User: What is the target, and where does the binder sit on it?

Model: The target is RelE, the toxin of an addiction module from Enterobacterales. The binder covers a loop and strand near its N-terminus, along with a neighbouring helical surface. All structures and changes in binding described here are computed, not measured.

User: The target sequence is: MGKSKRARLPFRSDYTKTFVKAWERYNKAGRRDMHETAAIMSMVLSGNPLPAHYNDHALTGNMQGFRELHIGGDYLLVYRLDDEKHLVVFTDLGTHAELFE

The starting design, an 88-residue minibinder, is: NLKEMEEKLKNLLNELKEVEKTLDVEKIIKLRKIQVKLIVEYGQLYASLSKKEKKENKKTLDRIIPTIYQIIMQSAKVIALAEEKQAQ

A model of the two together, with the target as the first chain:
């Protein structure tokens, strides 16, 4: 009954309104590979290392605390990872121009 | 194949909806592991399809994406609820 290795809950996840709108827009338009986007999000939530070609890396400056990865070409996933809170927040999805200009 | 993958994803979504009733932590952990495995495997399968195969299977592929979206959202929901229950 008093087992000390009770399994911990997986990463919590949350989604910004910006992310949800971007996902819905891209899915409806069919312009981006939503299949690969979903796979990468699941990999992030797993806590497993991401394949190197996604170039997952931390952002700096005004975006400190955020990470971005390259799904393909100029198409990016931006998220926040807080290991202490065991939380991932998916914050934005889109091209570099759409996200940063 | 895509039809088999679609069935597995639908079953996962149903299990995620069912686990909301109990918020069994061990089941939730198992389902998250299944989610990661299946969705990653789907991504690999999709990447292996030729342009012709993607066109021929468009209807199935178009059904899979909303299912995956629902899995991701339902999984997040049940984990949040389970954390609330543990905090009480």
């Amino acid at each position: 009954m008093g087992k000390s290795k009770r399994a911990r809950l997986p990463f919590r996840s949350d989604y910004t309104k910006t992310f949800v709108k971007a996902w819905e827009r891209y899915n409806k338009a069919g312009r981006r590979d939503m299949h690969e986007t979903a796979a990468i999000m699941s990999m992030v939530l797993s806590g497993n290392p991401l394949p190197a070609h996604y170039n997952d890396h931390a952002l700096t400056g005004n975006m400190q605390g955020f990470r971005e990865l390259h799904i393909g070409g100029d198409y990016l996933l931006v998220y926040r990872l807080d290991d202490e809170k065991h939380l991932v927040v998916f914050t934005d999805l889109g091209t570099h121009a759409e996200l940063f200009e | 194949n895509l039809k088999e993958m679609e069935e597995k994803l639908k079953n996962l979504l149903n299990e995620l909806k069912e686990v909301e009733k109990t918020l069994d932590v061990e089941k939730i952990i198992k389902l998250r592991k299944i989610q990661v495995k299946l969705i990653v495997e789907y991504g690999q399968l999709y990447a292996s399809l030729s342009k012709k195969e993607k066109k021929e299977n468009k209807k199935t592929l178009d059904r899979i994406i909303p299912t995956i979206y629902q899995i991701i959202m339902q999984s997040a929901k049940v984990i949040a609820l389970a954390e609330e229950k543990q905090a009480q």

Binder Ile39, in helix 2, rests against target Ala38, Ala39 and Ser42. Would you expect Ile39 to Phe to loosen the binder's hold?

Model: Yes, the predicted hold loosens, and the variant cannot be placed on the target with confidence. These small target residues probably let the helices approach too closely to fit a ring. The starting design remains the template, meaning the best design so far, on which each variant is built.

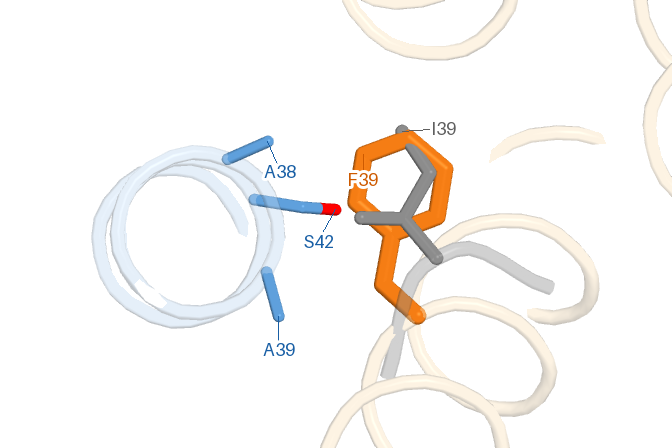
Binder Ile39 to Phe beside target Ala38, Ala39 and Ser42, with the old side chain gray, the new one orange and target residues blue. Throughout, dashed lines are the polar contacts of just the one model drawn; the description keeps to bonds found in a majority of the models.

User: Binder Val36, also in helix 2, touches target Ser46. Is Val36 to Tyr affinity-enhancing, affinity-reducing or neutral?

Model: Affinity-reducing, by prediction, so Val36 stays. No reliable binding arrangement emerges, and tyrosine may simply be too large for this spot.

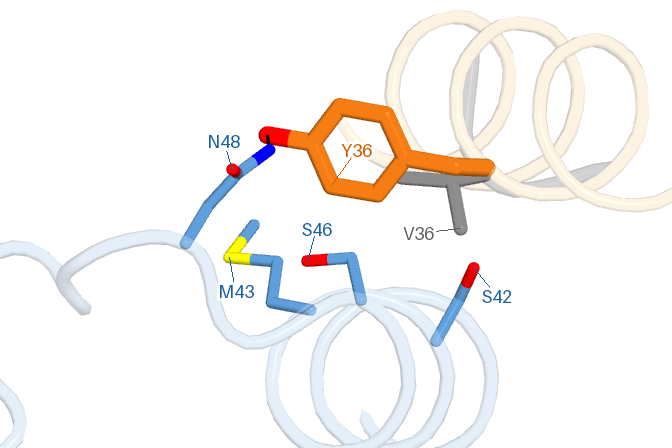
Binder Val36 to Tyr, with target Ser42, Met43, Ser46 and Asn48.

User: Binder Ala47, in helix 2, has no steady contact with the target. Does Ala47 to Lys lose or gain affinity relative to the template?

Model: It gains predicted affinity. The lysine forms a salt bridge with target Glu36. Elsewhere, binder Val25 picks up target Ala7, while binder Tyr46 leaves target Asp33. The likely benefit is a long, positive side chain reaching an acid that alanine cannot. Lys47 joins the template.

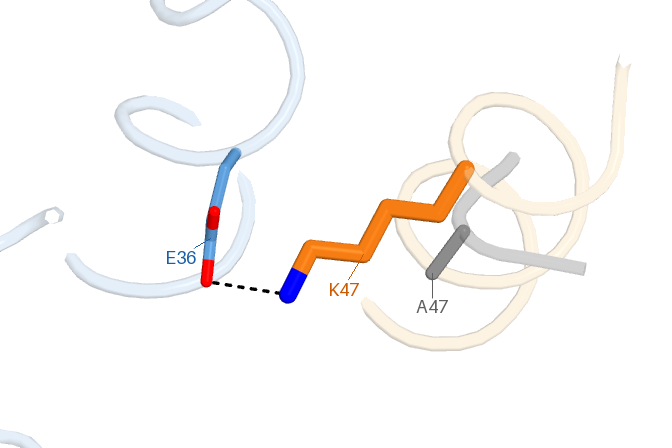
Binder Ala47 to Lys, with target Glu36.

User: Binder Met73, in helix 3, lies against target Tyr15. Label Met73 to Tyr as a gain, a loss or neutral for binding.

Model: A predicted loss, so Met73 stays. The new tyrosine finds no lasting target contact, perhaps because its rigid ring fits poorly here.

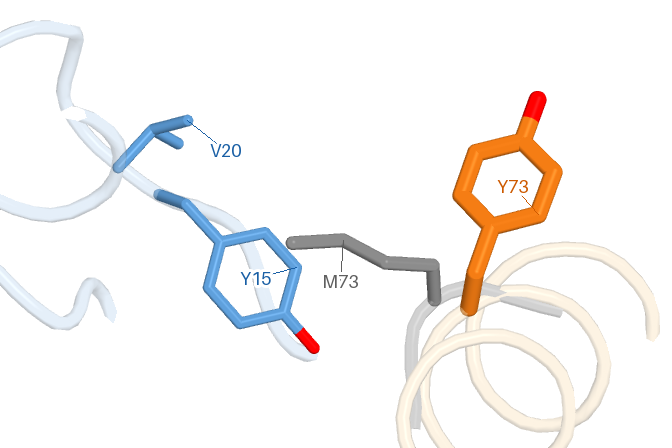
Binder Met73 to Tyr, with target Tyr15 and Val20.

User: Binder Ile68, in helix 3, only grazes target Ala38. Does Ile68 to Tyr weaken or strengthen the association?

Model: It weakens the modelled association. Tyrosine does settle against target Ala38, but binder Ile39 loses that residue, and binder Val25 and Ile28 lose target Ala7 and Pro10, respectively. The ring may wedge the partners apart. The template keeps Ile68.

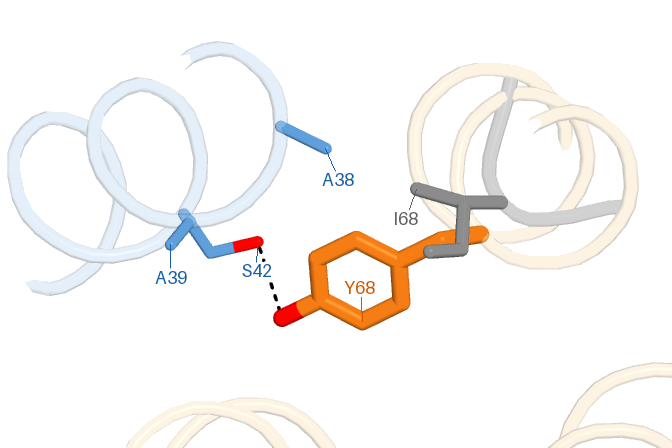
Binder Ile68 to Tyr, with target Ala38, Ala39 and Ser42.

User: Back at binder Ile39, against target Ala38, Ala39 and Ser42, does Ile39 to Gln make a weaker or stronger partner?

Model: A far weaker one, as predicted, with no trustworthy placement on the target. Glutamine probably buries a polar amide without suitable partners. Together with the phenylalanine result, this suggests a need for compact, nonpolar packing. Ile39 stays.

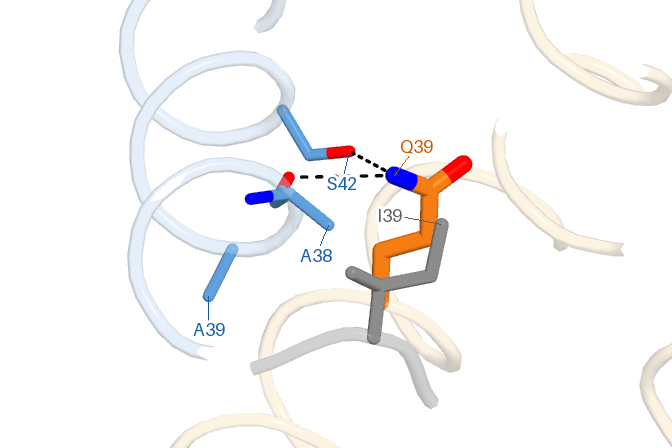
Binder Ile39 to Gln, with target Ala38, Ala39 and Ser42.

User: Binder Ile72, in helix 3, contacts target Tyr15 and Met41. Would you expect Ile72 to Tyr to loosen the hold?

Model: No, the predicted hold becomes far tighter. Tyrosine lies against target Met41 and Leu45, and hydrogen-bonds to the backbone of target Ala38 and Ser42 and to that serine's side chain. Binder Ile28 also gains target Leu9, and binder Ile68 closes on target Ala38. The ring seems to fill a nonpolar space while delivering its hydroxyl to polar partners. Tyr72 is carried forward.

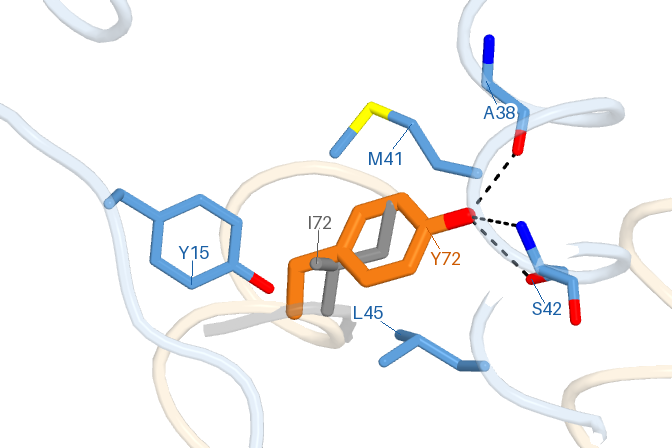
Binder Ile72 to Tyr, with target Tyr15, Ala38, Met41, Ser42 and Leu45.

User: Binder Leu61, in helix 3, leans on target His35. Classify Leu61 to Ala as affinity-enhancing, affinity-reducing or neutral.

Model: Affinity-enhancing, as computed, and Ala61 enters the template. Alanine only brushes the histidine and no new contact appears, so the contacts do not explain the gain.

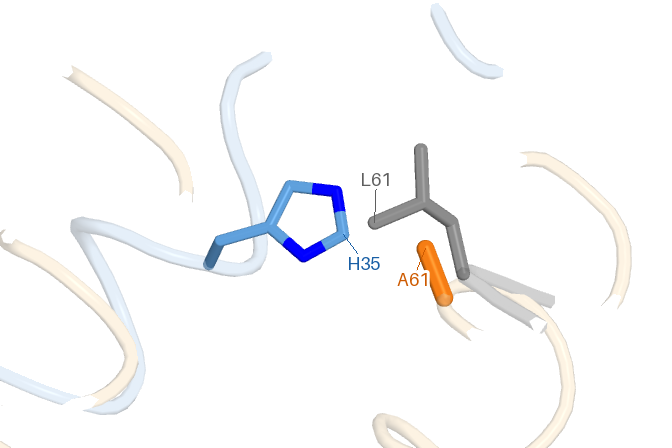
Binder Leu61 to Ala, with target His35.

User: Binder Tyr42, in helix 2, touches and hydrogen-bonds to target His35. Does Tyr42 to Asp lose or gain affinity?

Model: It is predicted to gain. Aspartate keeps both interactions, while the histidine also meets binder Ile64 and hydrogen-bonds to the backbone of binder Ala61. Binder Tyr46 regains target Asp33. A shorter hydrogen-bond acceptor plausibly lets the histidine nestle closer between the binder's helices. The template takes Asp42.

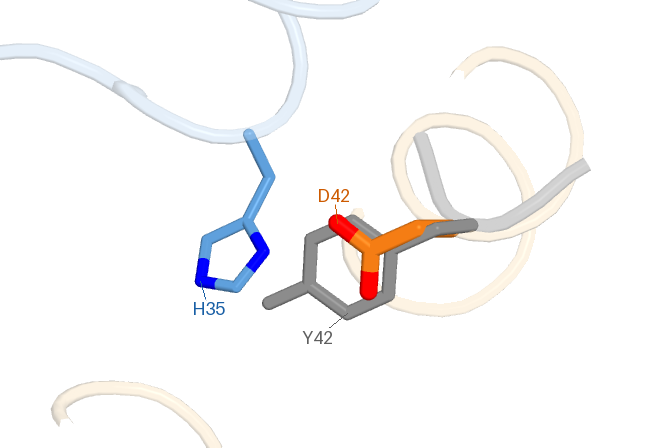
Binder Tyr42 to Asp, with target His35.

User: Binder Gln86, near the end of helix 3, touches target Leu9. Is Gln86 to Asp a gain, a loss or neutral?

Model: Neutral for predicted binding, so Gln86 stays. The shorter aspartate hardly reaches the leucine, suggesting that this peripheral contact contributes little.

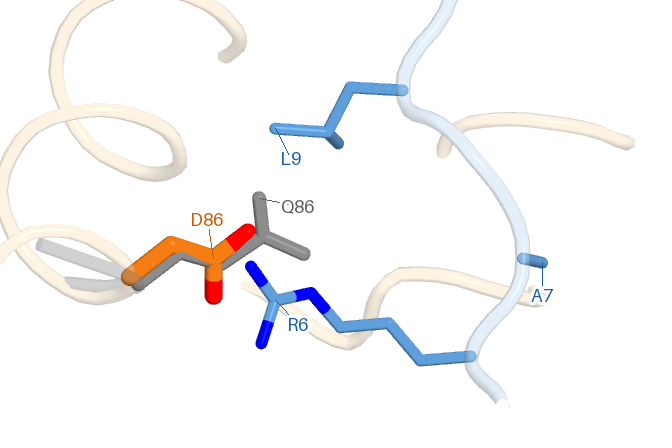
Binder Gln86 to Asp, with target Arg6, Ala7 and Leu9.

User: Binder Tyr46, in helix 2, sits against target Asp33 and His35. Does Tyr46 to Asn weaken or strengthen the association?

Model: Neither, in the prediction. Asparagine gives up the aspartate but still touches the histidine and adds a hydrogen bond to it, possibly an even trade. The template keeps Tyr46.

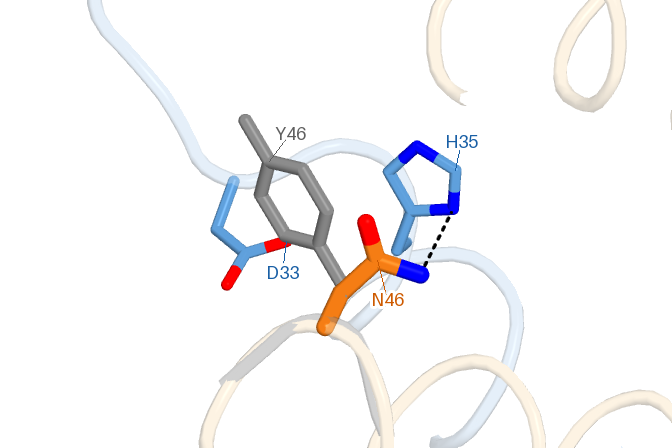
Binder Tyr46 to Asn, with target Asp33 and His35.

User: Binder Met73 still meets target Tyr15. Is the Met73 to Ile variant a weaker or stronger partner?

Model: Apparently neither, as modelled. Isoleucine keeps that contact, so it seems an adequate nonpolar substitute, but it is not carried forward.

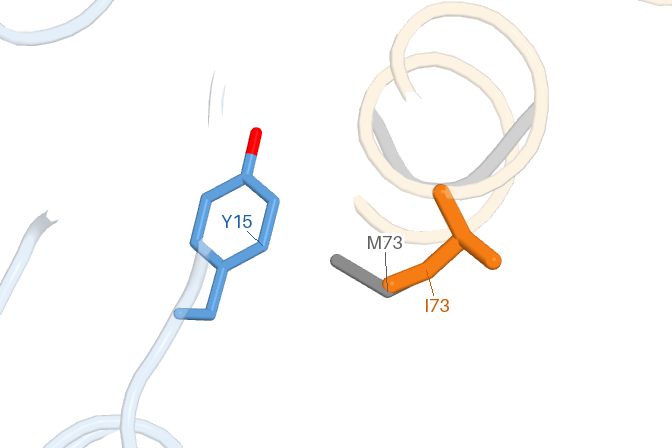
Binder Met73 to Ile, with target Tyr15.

User: Binder Ile79, in helix 3, contacts target Pro10 and Arg12. Would you expect Ile79 to Tyr to loosen the hold?

Model: No, the expected hold is about the same. Tyrosine keeps those neighbours and adds target Phe11, but binder Ile28 slips off target Pro10. These changes may cancel out. Ile79 stays.

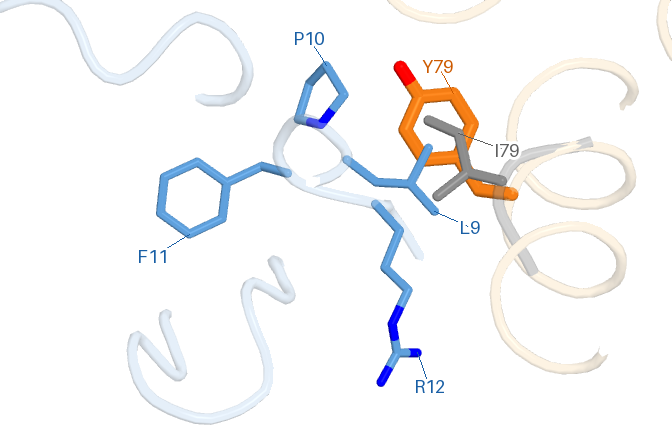
Binder Ile79 to Tyr, with target Leu9, Pro10, Phe11 and Arg12.

User: The backbone of binder Ala61 hydrogen-bonds to target His35. Is the reverse replacement, Ala61 to Leu, affinity-enhancing, affinity-reducing or neutral?

Model: Neutral, by prediction, so Ala61 remains. The hydrogen bond disappears, and leucine only skims the histidine. Alanine's earlier advantage comes with Tyr42 in the binder, so it may depend on crowding that Asp42 has since relieved.

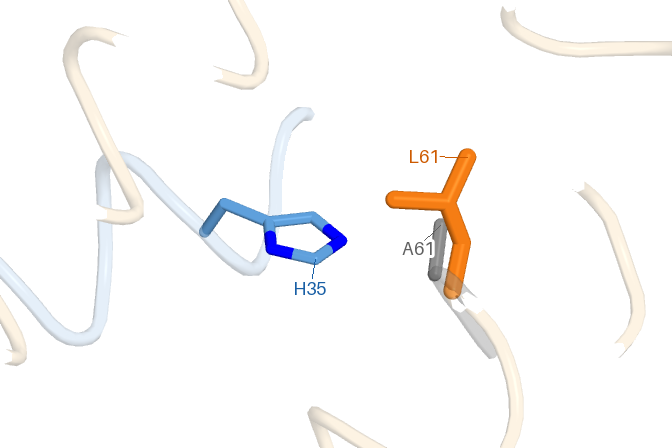
Binder Ala61 to Leu, with target His35.

User: Binder Ser48, in helix 2, makes no consistent target contact. Does Ser48 to Lys lose or gain affinity?

Model: Neither gain nor loss is predicted, and Ser48 stays. Unlike neighbouring binder Lys47, this lysine finds no partner, which suggests that added positive charge helps only when well placed.

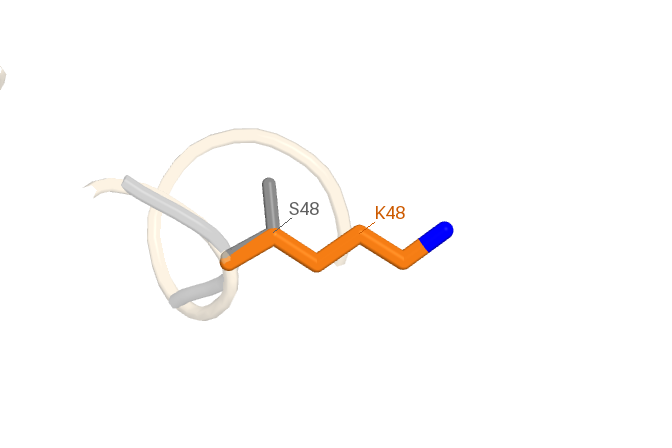
Binder Ser48 to Lys, with no target residue near enough to draw.

User: Returning to binder Met73, against target Tyr15, label Met73 to Lys as a gain, a loss or neutral.

Model: Neutral for computed binding, so the template is unchanged. Lysine has no stable target contact, so touching target Tyr15 from here looks dispensable. The penalty for tyrosine at this position is therefore more likely due to its bulk or shape.

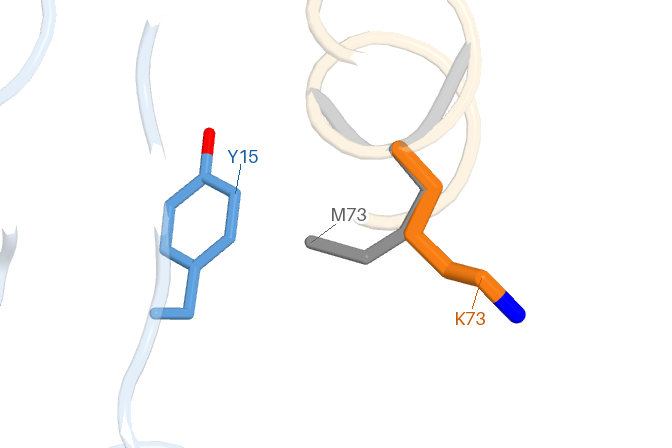
Binder Met73 to Lys, with target Tyr15.

User: Binder Gln86 still touches target Leu9. Does Gln86 to Phe weaken or strengthen the association?

Model: It is predicted to do neither. The ring never settles on the target, despite the nonpolar leucine nearby. As with aspartate, this position seems to matter little, and Gln86 stays.

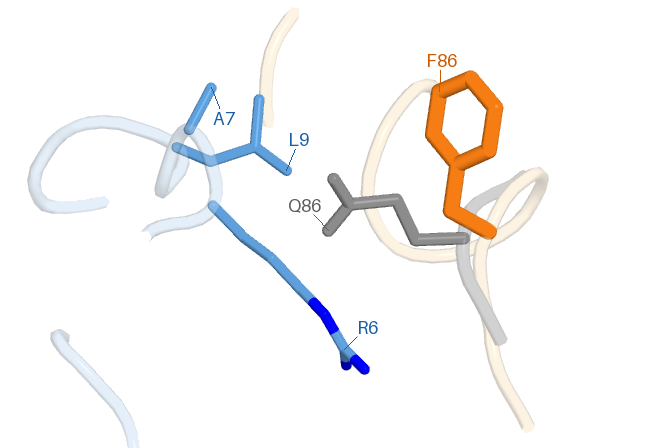
Binder Gln86 to Phe, with target Arg6, Ala7 and Leu9.

User: Which design ranks best overall?

Model: The one combining Ala47 to Lys, Ile72 to Tyr, Leu61 to Ala and Tyr42 to Asp. Its predicted binding is far better than the starting design's, and its interface is modelled with confidence.

Its sequence is: NLKEMEEKLKNLLNELKEVEKTLDVEKIIKLRKIQVKLIVEDGQLYKSLSKKEKKENKKTADRIIPTIYQIYMQSAKVIALAEEKQAQ

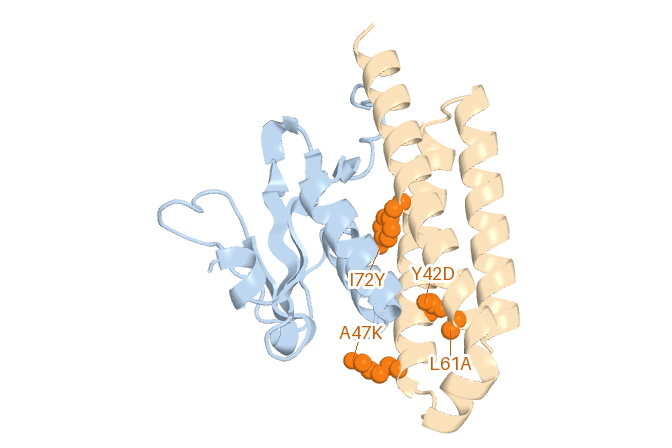
The whole final complex, with the target pale blue, the binder pale orange and side chains that differ from the start as orange spheres.

User: What does this target want from a binder?

Model: At the centre, the predictions favor tyrosine at binder position 72, combining nonpolar contact with target Met41 and Leu45 with hydrogen bonds around target Ser42. Nearby, they favor the compact, nonpolar binder residues Val36, Ile39 and Ile68. Toward one end, they favor a short acceptor, binder Asp42, for target His35, and a positive binder Lys47 for target Glu36. Alanine suits binder position 61, though leucine does about as well once Asp42 is present.

At the other end, binder Val25, Ile28, Ile29 and Ile79 cover the target loop around Leu9 and Pro10. Binder Arg32 hydrogen-bonds to the backbone of target Phe11, and binder Glu83 pairs with target Arg12. Of these binder positions only 79 is varied, so the importance of the others is untested.

Binder positions 46, 48, 79 and 86 tolerate the replacements tried, and 73 accepts isoleucine or lysine. The predictions disfavor the aromatic rings tried at binder positions 36, 39, 68 and 73, and especially polar glutamine at 39.